The target is the Tram-like protein from Campylobacter.

Target sequence: MIKILEQTIKALKLNLKPYDLSMLTRKKSYICAKDQNNILFMYTGKTKFLMKDALFLENLAQQININNKYFFSMASLCSKAKNHLEMKGFNIYVAL

Starting nanobody (VHH), numbered sequentially along the chain: QWQLVESGGGLVQAGGSLRLSCTASGFTFSDFMMGWYRQTAGNEREWVAFIPTDGGTEYADSVKGRFTISRDNAKNTVYLQMNSLKPEDTAVYYCAAFKIENRRLNSYWGQGTPVTVSS

Structure prediction before any mutation:
């Protein structure tokens, strides 16, 4: 697990366990941790996170179906994508 | 007011080395994750390296084994040692500081230091 993910979990006062996304997607730019009630996705890609990426992440989160959703992006995040995920109940954190 | 000041950029031949420094003021440096980003013309800033508050460094795949991030909390300074430099490492390098507080990400950015790697 990336140390940034671990520090984010601690800062949110959560106790999440790593969750392997390989059964749901072949994308390598996401890492994930969850428990029964909380899920945190981290985008580790280099490119700007766009609306198409938000739709992908929303679909992925629906397949896992956990109530409290967190998203941390290491790359910049377009405002349409951010607004969409917030409307879908994601708590958004962006490095850029 | 807070400040991040990068230094150490310049022109270097391929295969060479540079050490970037970033000195912070106006905030509690030891509470922040520190990182380096880089930007080439016409592209978005990209992540290069991070150093969390409690250790454990992270690197982009393109720089693993060549670049080393470190920090000195007594000097409020983060470093990027860049070895075995390649022309594709040519970019403006930005220092960044991040802290999650009250479910919000606080971020501070330096002005950037240019690095040019000639073949």
């Amino acid at each position: 697990m990336i140390k940034i993910l671990e520090q984010t979990i601690k800062a949110l006062k959560l106790n999440l366990k790593p969750y392997d996304l390989s059964m749901l997607t072949r994308k390598k730019s996401y890492i994930c941790a969850k428990d029964q009630n909380n899920i945190l996705f981290m985008y580790t890609g280099k490119t700007k996170f766009l609306m198409k990426d938000a739709l992908f992440l929303e679909n992925l989160a629906q397949q896992i179906n956990i109530n409290n959703k967190y998203f941390f992006s290491m790359a910049s995040l377009c405002s349409k994508a951010k607004n969409h995920l917030e409307m879908k109940g994601f708590n958004i954190y962006v490095a850029l | 007011q807070w400040q991040l000041v990068e230094s150490g950029g310049g022109l270097v031949q391929a295969g060479g080395s540079l050490r970037l420094s970033c000195t912070a003021s106006g905030f509690t440096f030891s509470d922040f994750m520190m990182g380096w980003y880089r930007q080439t013309a016409g592209n978005e800033r990209e992540w290069v390296a991070f150093i969390p508050t409690d250790g454990g460094t992270e690197y982009a795949d393109s720089v693993k084994g060549r670049f080393t991030i470190s920090r000195d909390n007594a000097k409020n300074t983060v470093y990027l040692q860049m070895n075995s430099l390649k022309p594709e490492d040519t970019a403006v390098y930005y220092c960044a500081a991040f802290k999650i507080e009250n479910r919000r990400l606080n971020s501070y950015w330096g002005q950037g230091t240019p690095v040019t790697v000639s073949s």

All structures and binding outcomes here are computed predictions, and none is measured.

## R103F

In the starting binder, R103 of CDR3 lies against target Y70 and hydrogen-bonds to it, while its backbone bonds to target Y93. With phenylalanine here, the mutant ranks lower than the start, which remains the incumbent. The model cannot place it reliably on the target. Losing arginine's polar tip may matter, but there are no dependable contacts to confirm this.

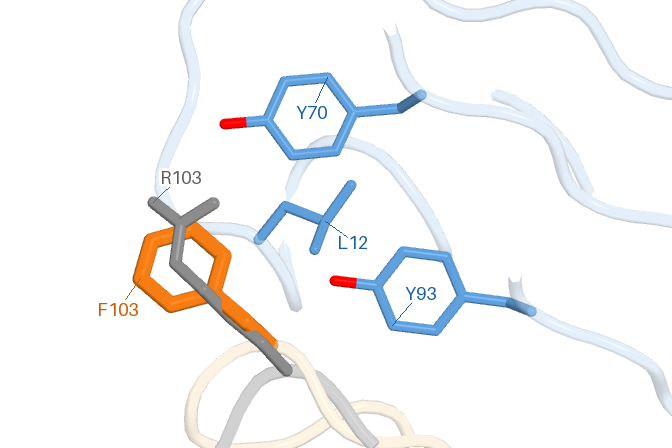
R103F beside target L12, Y70 and Y93, with the old side chain in gray, the new one in orange and target residues in blue. These views use one predicted model apiece and draw its polar contacts as dashes; only those that persist from model to model count as bonds in the text.

## P52V

This substitution replaces a CDR2 proline that rests on target K3. Predicted affinity increases sharply, and the mutant becomes the incumbent. V52 keeps the K3 contact and also reaches target I4 and Q7, so a small branched hydrophobe seems to fit this helix face well. That apparently outweighs binder M33 leaving target Q7 and binder R103 leaving target Y70.

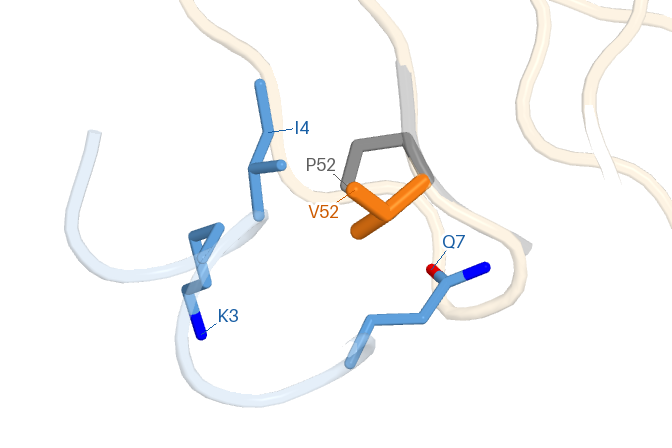
P52V with target K3, I4 and Q7.

## R104N

Binder R104, in CDR3, only grazes target Y93. Changed to asparagine, it gives a mutant that ranks about level with the incumbent and is not kept. N104 is just as peripheral, which probably explains the indifference. A new hydrogen bond from binder R103 to target N91 brings no evident benefit.

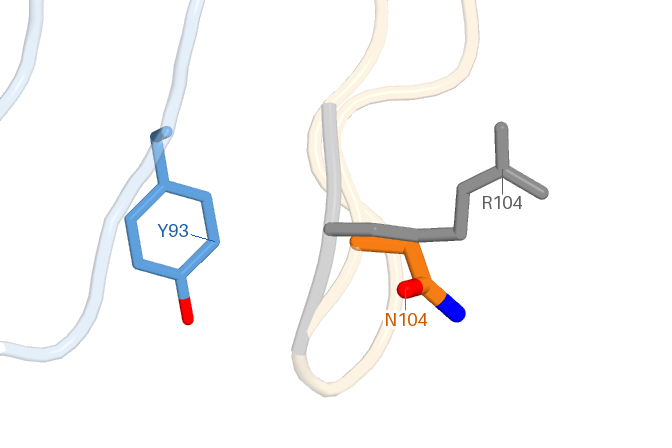
R104N next to target Y93.

## M33H

Histidine replaces M33 of CDR1, which touches target I4 in the incumbent. The substitution is expected to reduce affinity greatly and is dropped. H33 settles against target Q7, while binder T53 loses both its hydrogen bonds and its packing with that residue. The rigid, polar ring may be displacing a better partner for Q7.

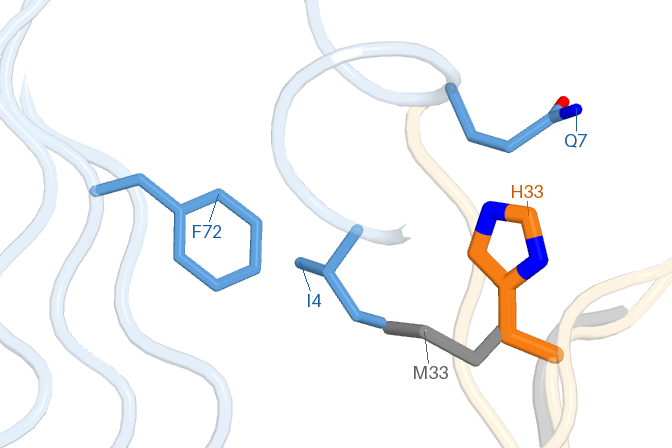
M33H among target I4, Q7 and F72.

## E58Y

E58 of CDR2 hydrogen-bonds to the backbone of target M1, I2 and K3, and lies against M1, K3 and I4. A tyrosine here makes the nanobody much less likely to bind, by the model, and the incumbent stands. No convincing complex emerges. A carboxylate suits the exposed backbone NH groups near the start of a helix, and a bulky neutral ring probably cannot take its place.

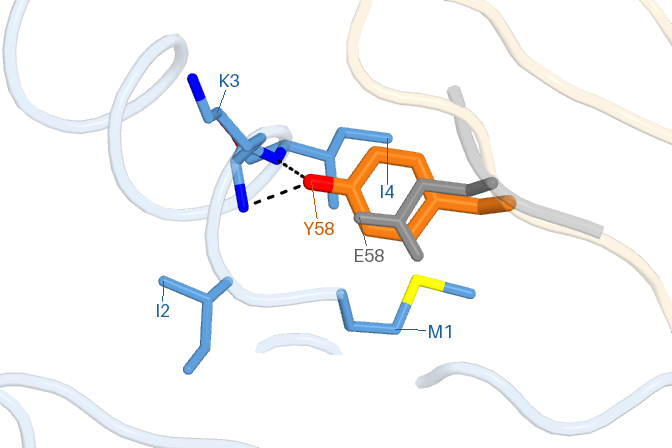
E58Y at target M1, I2, K3 and I4.

## F98Q

F98 of CDR3, which sits against target A95, becomes glutamine. Predicted affinity decreases, so phenylalanine stays. Q98 still touches A95 and adds a hydrogen bond to its backbone, but binder Y37 loses its bond to the backbone of target M74. Trading one bond for another may not repay the cost of taking an amide out of water.

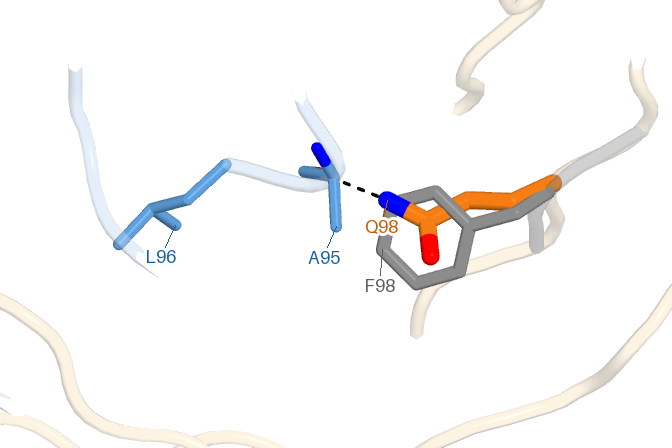
F98Q with target A95 and L96.

## D54Y and E58R

Two CDR2 acids change together: D54, which only brushes target K3, and E58, which holds the backbone of target M1 to K3. The mutant ranks far lower, and neither substitution is kept. It has no dependable modelled position. A positive charge facing backbone NH groups is a plausible cause, though the effect of D54Y cannot be separated out.

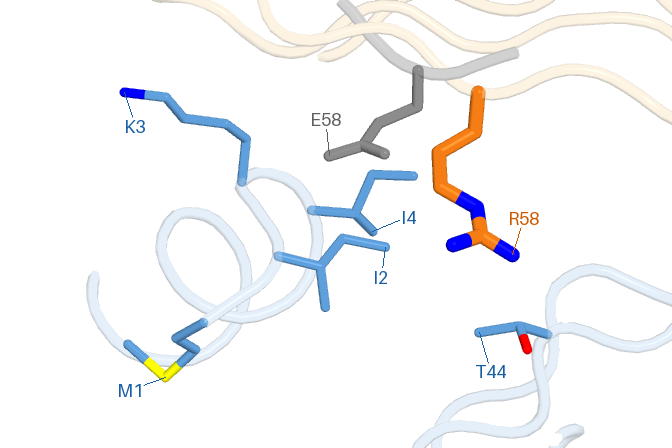
E58R with target M1, I2, K3, I4 and T44.

## E58D

Binder E58, bonded to the backbone of the target's first three residues, is shortened by one methylene. This is expected to enhance affinity, and E58D joins P52V in the incumbent. D58 retains those bonds and adds one to the backbone of target I4, while binder M33 gains contact with target F72. The shorter acid likely seats the same charge more neatly at the start of the helix.

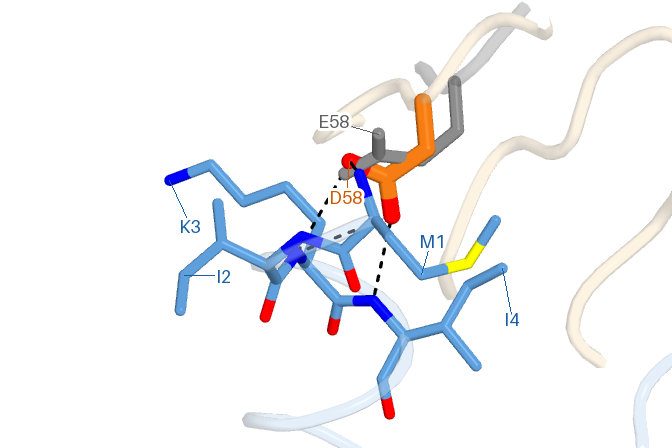
E58D beside target M1, I2, K3 and I4.

## G56V

Valine replaces G56, a CDR2 glycine in marginal contact with target K3. The substitution is expected to hurt badly and is discarded. V56 does press against K3, but binder V52 no longer does. Binder M33 also loses target F72, and binder W47 loses its bond to the backbone of target T44. The loop may need glycine's flexibility or small size to keep the binder seated.

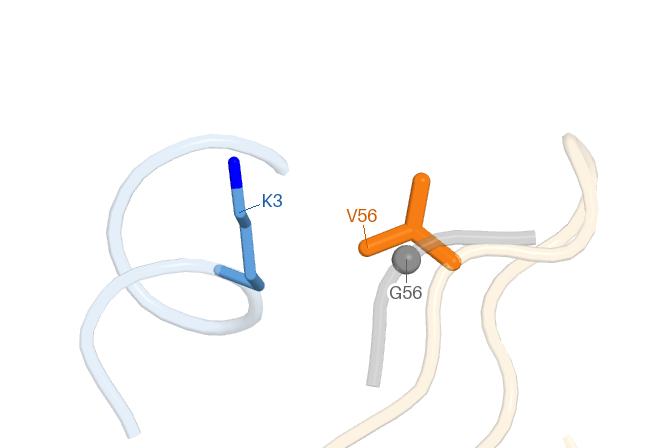
G56V next to target K3.

## V52F and R103G

This mutant enlarges binder V52, nestled against target K3, I4 and Q7, and strips the side chain from binder R103, which now only skims target N91 and Y93. Predicted affinity decreases steeply, leaving the incumbent in place. The model finds no trustworthy arrangement. Phenylalanine could crowd the helix and glycine could loosen CDR3, but the pair does not show which matters.

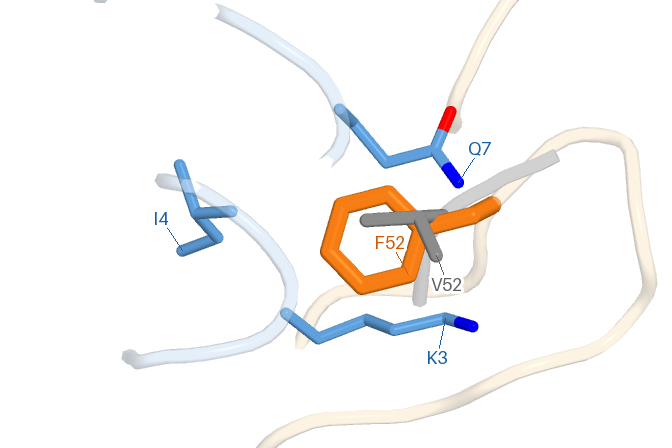
V52F with target K3, I4 and Q7.

## G56K and R103Y

Both binder residues replaced here have only faint contacts, G56 with target K3 and R103 with target N91 and Y93. By the model, the double mutant is far less likely to bind, and it is set aside. Its placement is uncertain, so contacts offer no explanation. Lysine might strain the loop or repel target K3, and the tyrosine may also contribute.

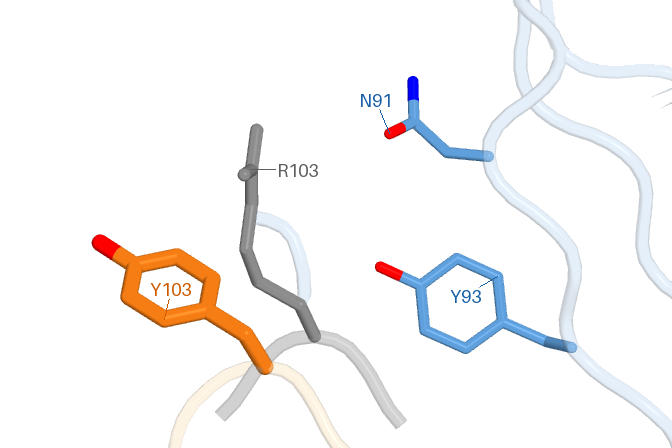
R103Y, with the mutant laid onto the incumbent's pose, beside target N91 and Y93.

## F32Y and F98V

F32 of CDR1, which has no lasting contact with the target, becomes tyrosine, and F98 of CDR3, which rests on target A95, becomes valine. Together they are expected to help, and both enter the incumbent. Y32 still makes no steady contact, and V98 hardly reaches A95. The gains lie elsewhere: binder R103 again hydrogen-bonds to target Y70 and Y93, and binder S107 bonds to the backbone of A95. A smaller residue at 98 may let CDR3 settle closer, although neither substitution is tested alone.

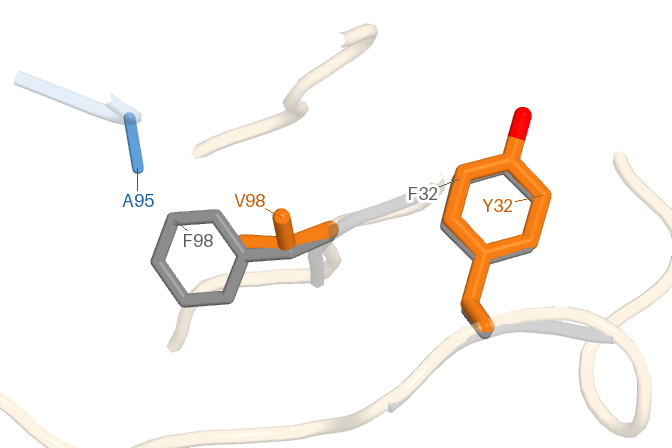
F98V and F32Y, with target A95.

## R103I

Isoleucine replaces binder R103, which in the incumbent lies on target Y70, hydrogen-bonds to it and bonds through its backbone to target Y93. The mutant ranks lower, so arginine is retained. I103 makes only glancing contact with Y93. The backbone of binder N102 picks up a bond to Y93, but binder W109 loses its hold on target A95. As with R103F, a nonpolar side chain seems a poor replacement for a long hydrogen-bond donor.

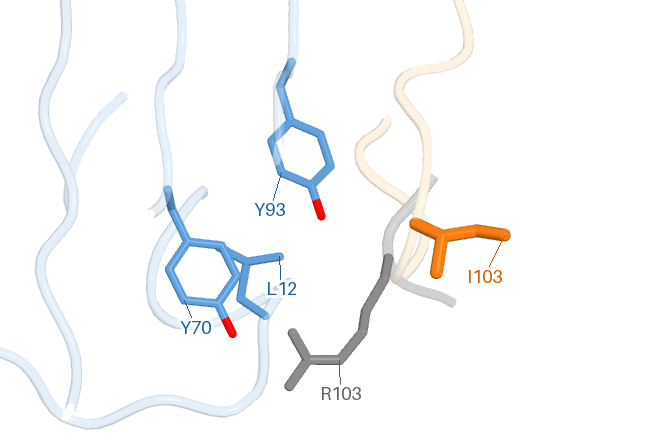
R103I near target L12, Y70 and Y93.

## V52N

Binder V52, in contact with target K3, I4 and Q7, changes to a polar residue of similar size. A large reduction in affinity is expected, and valine stays. The mutant yields no reliable complex. Since asparagine adds little bulk, the position probably depends on valine's nonpolar surface and branched shape.

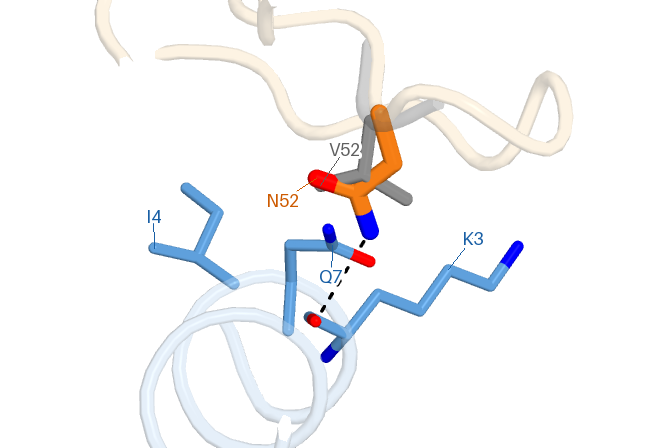
V52N facing target K3, I4 and Q7.

## I100N

I100 of CDR3 occupies a largely hydrophobic patch formed by target T8, A11, F72 and Y93. With asparagine in its place, the mutant ranks far below the incumbent and is dropped. N100 hydrogen-bonds to T8 and still touches A11, but leaves both aromatic rings. Binder S107 and W109 also lose their bonds to target A95. One polar bond apparently cannot replace the packing that anchors this loop.

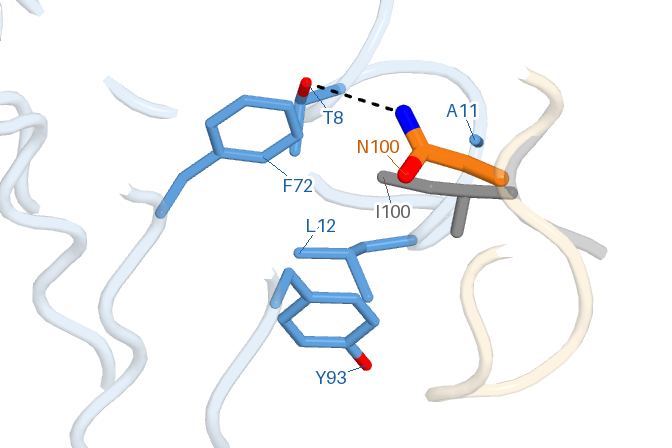
I100N among target T8, A11, L12, F72 and Y93.

## G56S and D58G

Serine replaces binder G56, at the fringe of target K3. Glycine replaces binder D58, which now touches target I2, K3 and I4 and bonds to the backbone of the last two. Predicted affinity decreases greatly, and the incumbent holds. S56 lies against K3, but G58 has no stable contact. Among other shifts, binder T53 loses a hydrogen bond to target Q7, and binder E44 gains a salt bridge with target K48. Removing the carboxylate is a likely cause, though G56V suggests that losing glycine at 56 could also be costly.

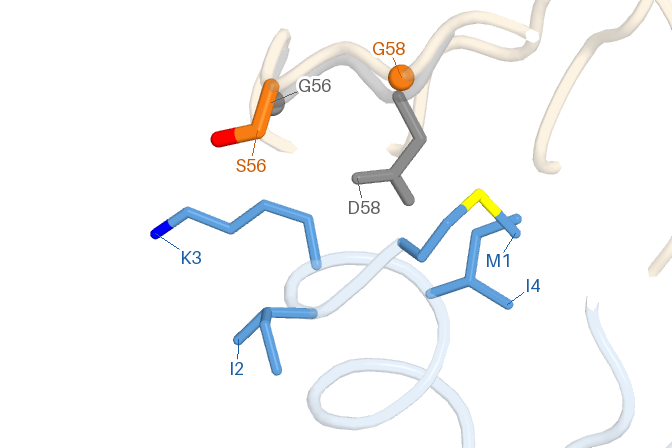
D58G and G56S with target M1, I2, K3 and I4.

## S107F

S107 of CDR3 touches target A95 and hydrogen-bonds to its backbone. Phenylalanine at this position is expected to hurt severely and is not adopted. F107 lies against target A95 and L96 but cannot make the hydroxyl's bond, and binder W109 loses both its bond and its packing with A95. The ring probably crowds W109 away from the target's C-terminal end.

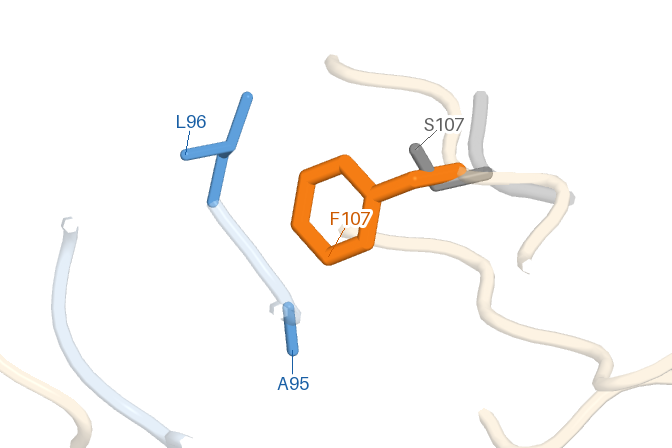
S107F beside target A95 and L96.

## The final design

The best design overall carries F32Y, P52V, E58D and F98V. It ranks far higher than the start, and its interface is predicted with confidence.

Final sequence: QWQLVESGGGLVQAGGSLRLSCTASGFTFSDYMMGWYRQTAGNEREWVAFIVTDGGTDYADSVKGRFTISRDNAKNTVYLQMNSLKPEDTAVYYCAAVKIENRRLNSYWGQGTPVTVSS

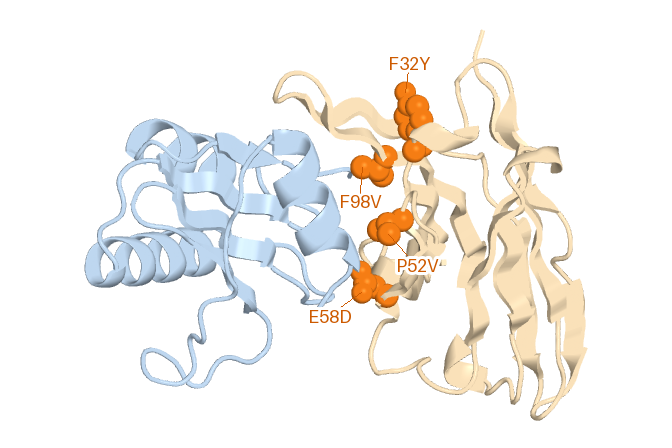
The whole final complex, with the target in pale blue, the binder in pale orange and the side chains that differ from the start as orange spheres.

## What the target wants

At the target's N-terminal helix, the predictions favor a compact CDR2. They prefer a small branched hydrophobe at binder 52, glycine at 56 and an acid at 58 to meet the target backbone, with aspartate ahead of glutamate. Methionine at binder 33 appears to leave T53 free to bond with target Q7.

In CDR3, they favor hydrophobic I100 against target F72 and Y93, arginine at 103 reaching target Y70, and small, polar S107 bonding to target A95 alongside binder W109. Binder Y32 and V98 are supported only as a pair, and position 104 tolerates asparagine. Binder Y37, R45, W47 and F50 cover target M74 and L96, and binder L105 lies along target Y93 to A95, though none of these is varied.

The predictions disfavor a polar residue at binder 52 or 100, a bulky ring at 58 or 107, and a nonpolar residue at 103. They also warn against gaining a local contact at the expense of established ones, as M33H, F98Q, G56V and S107F all do.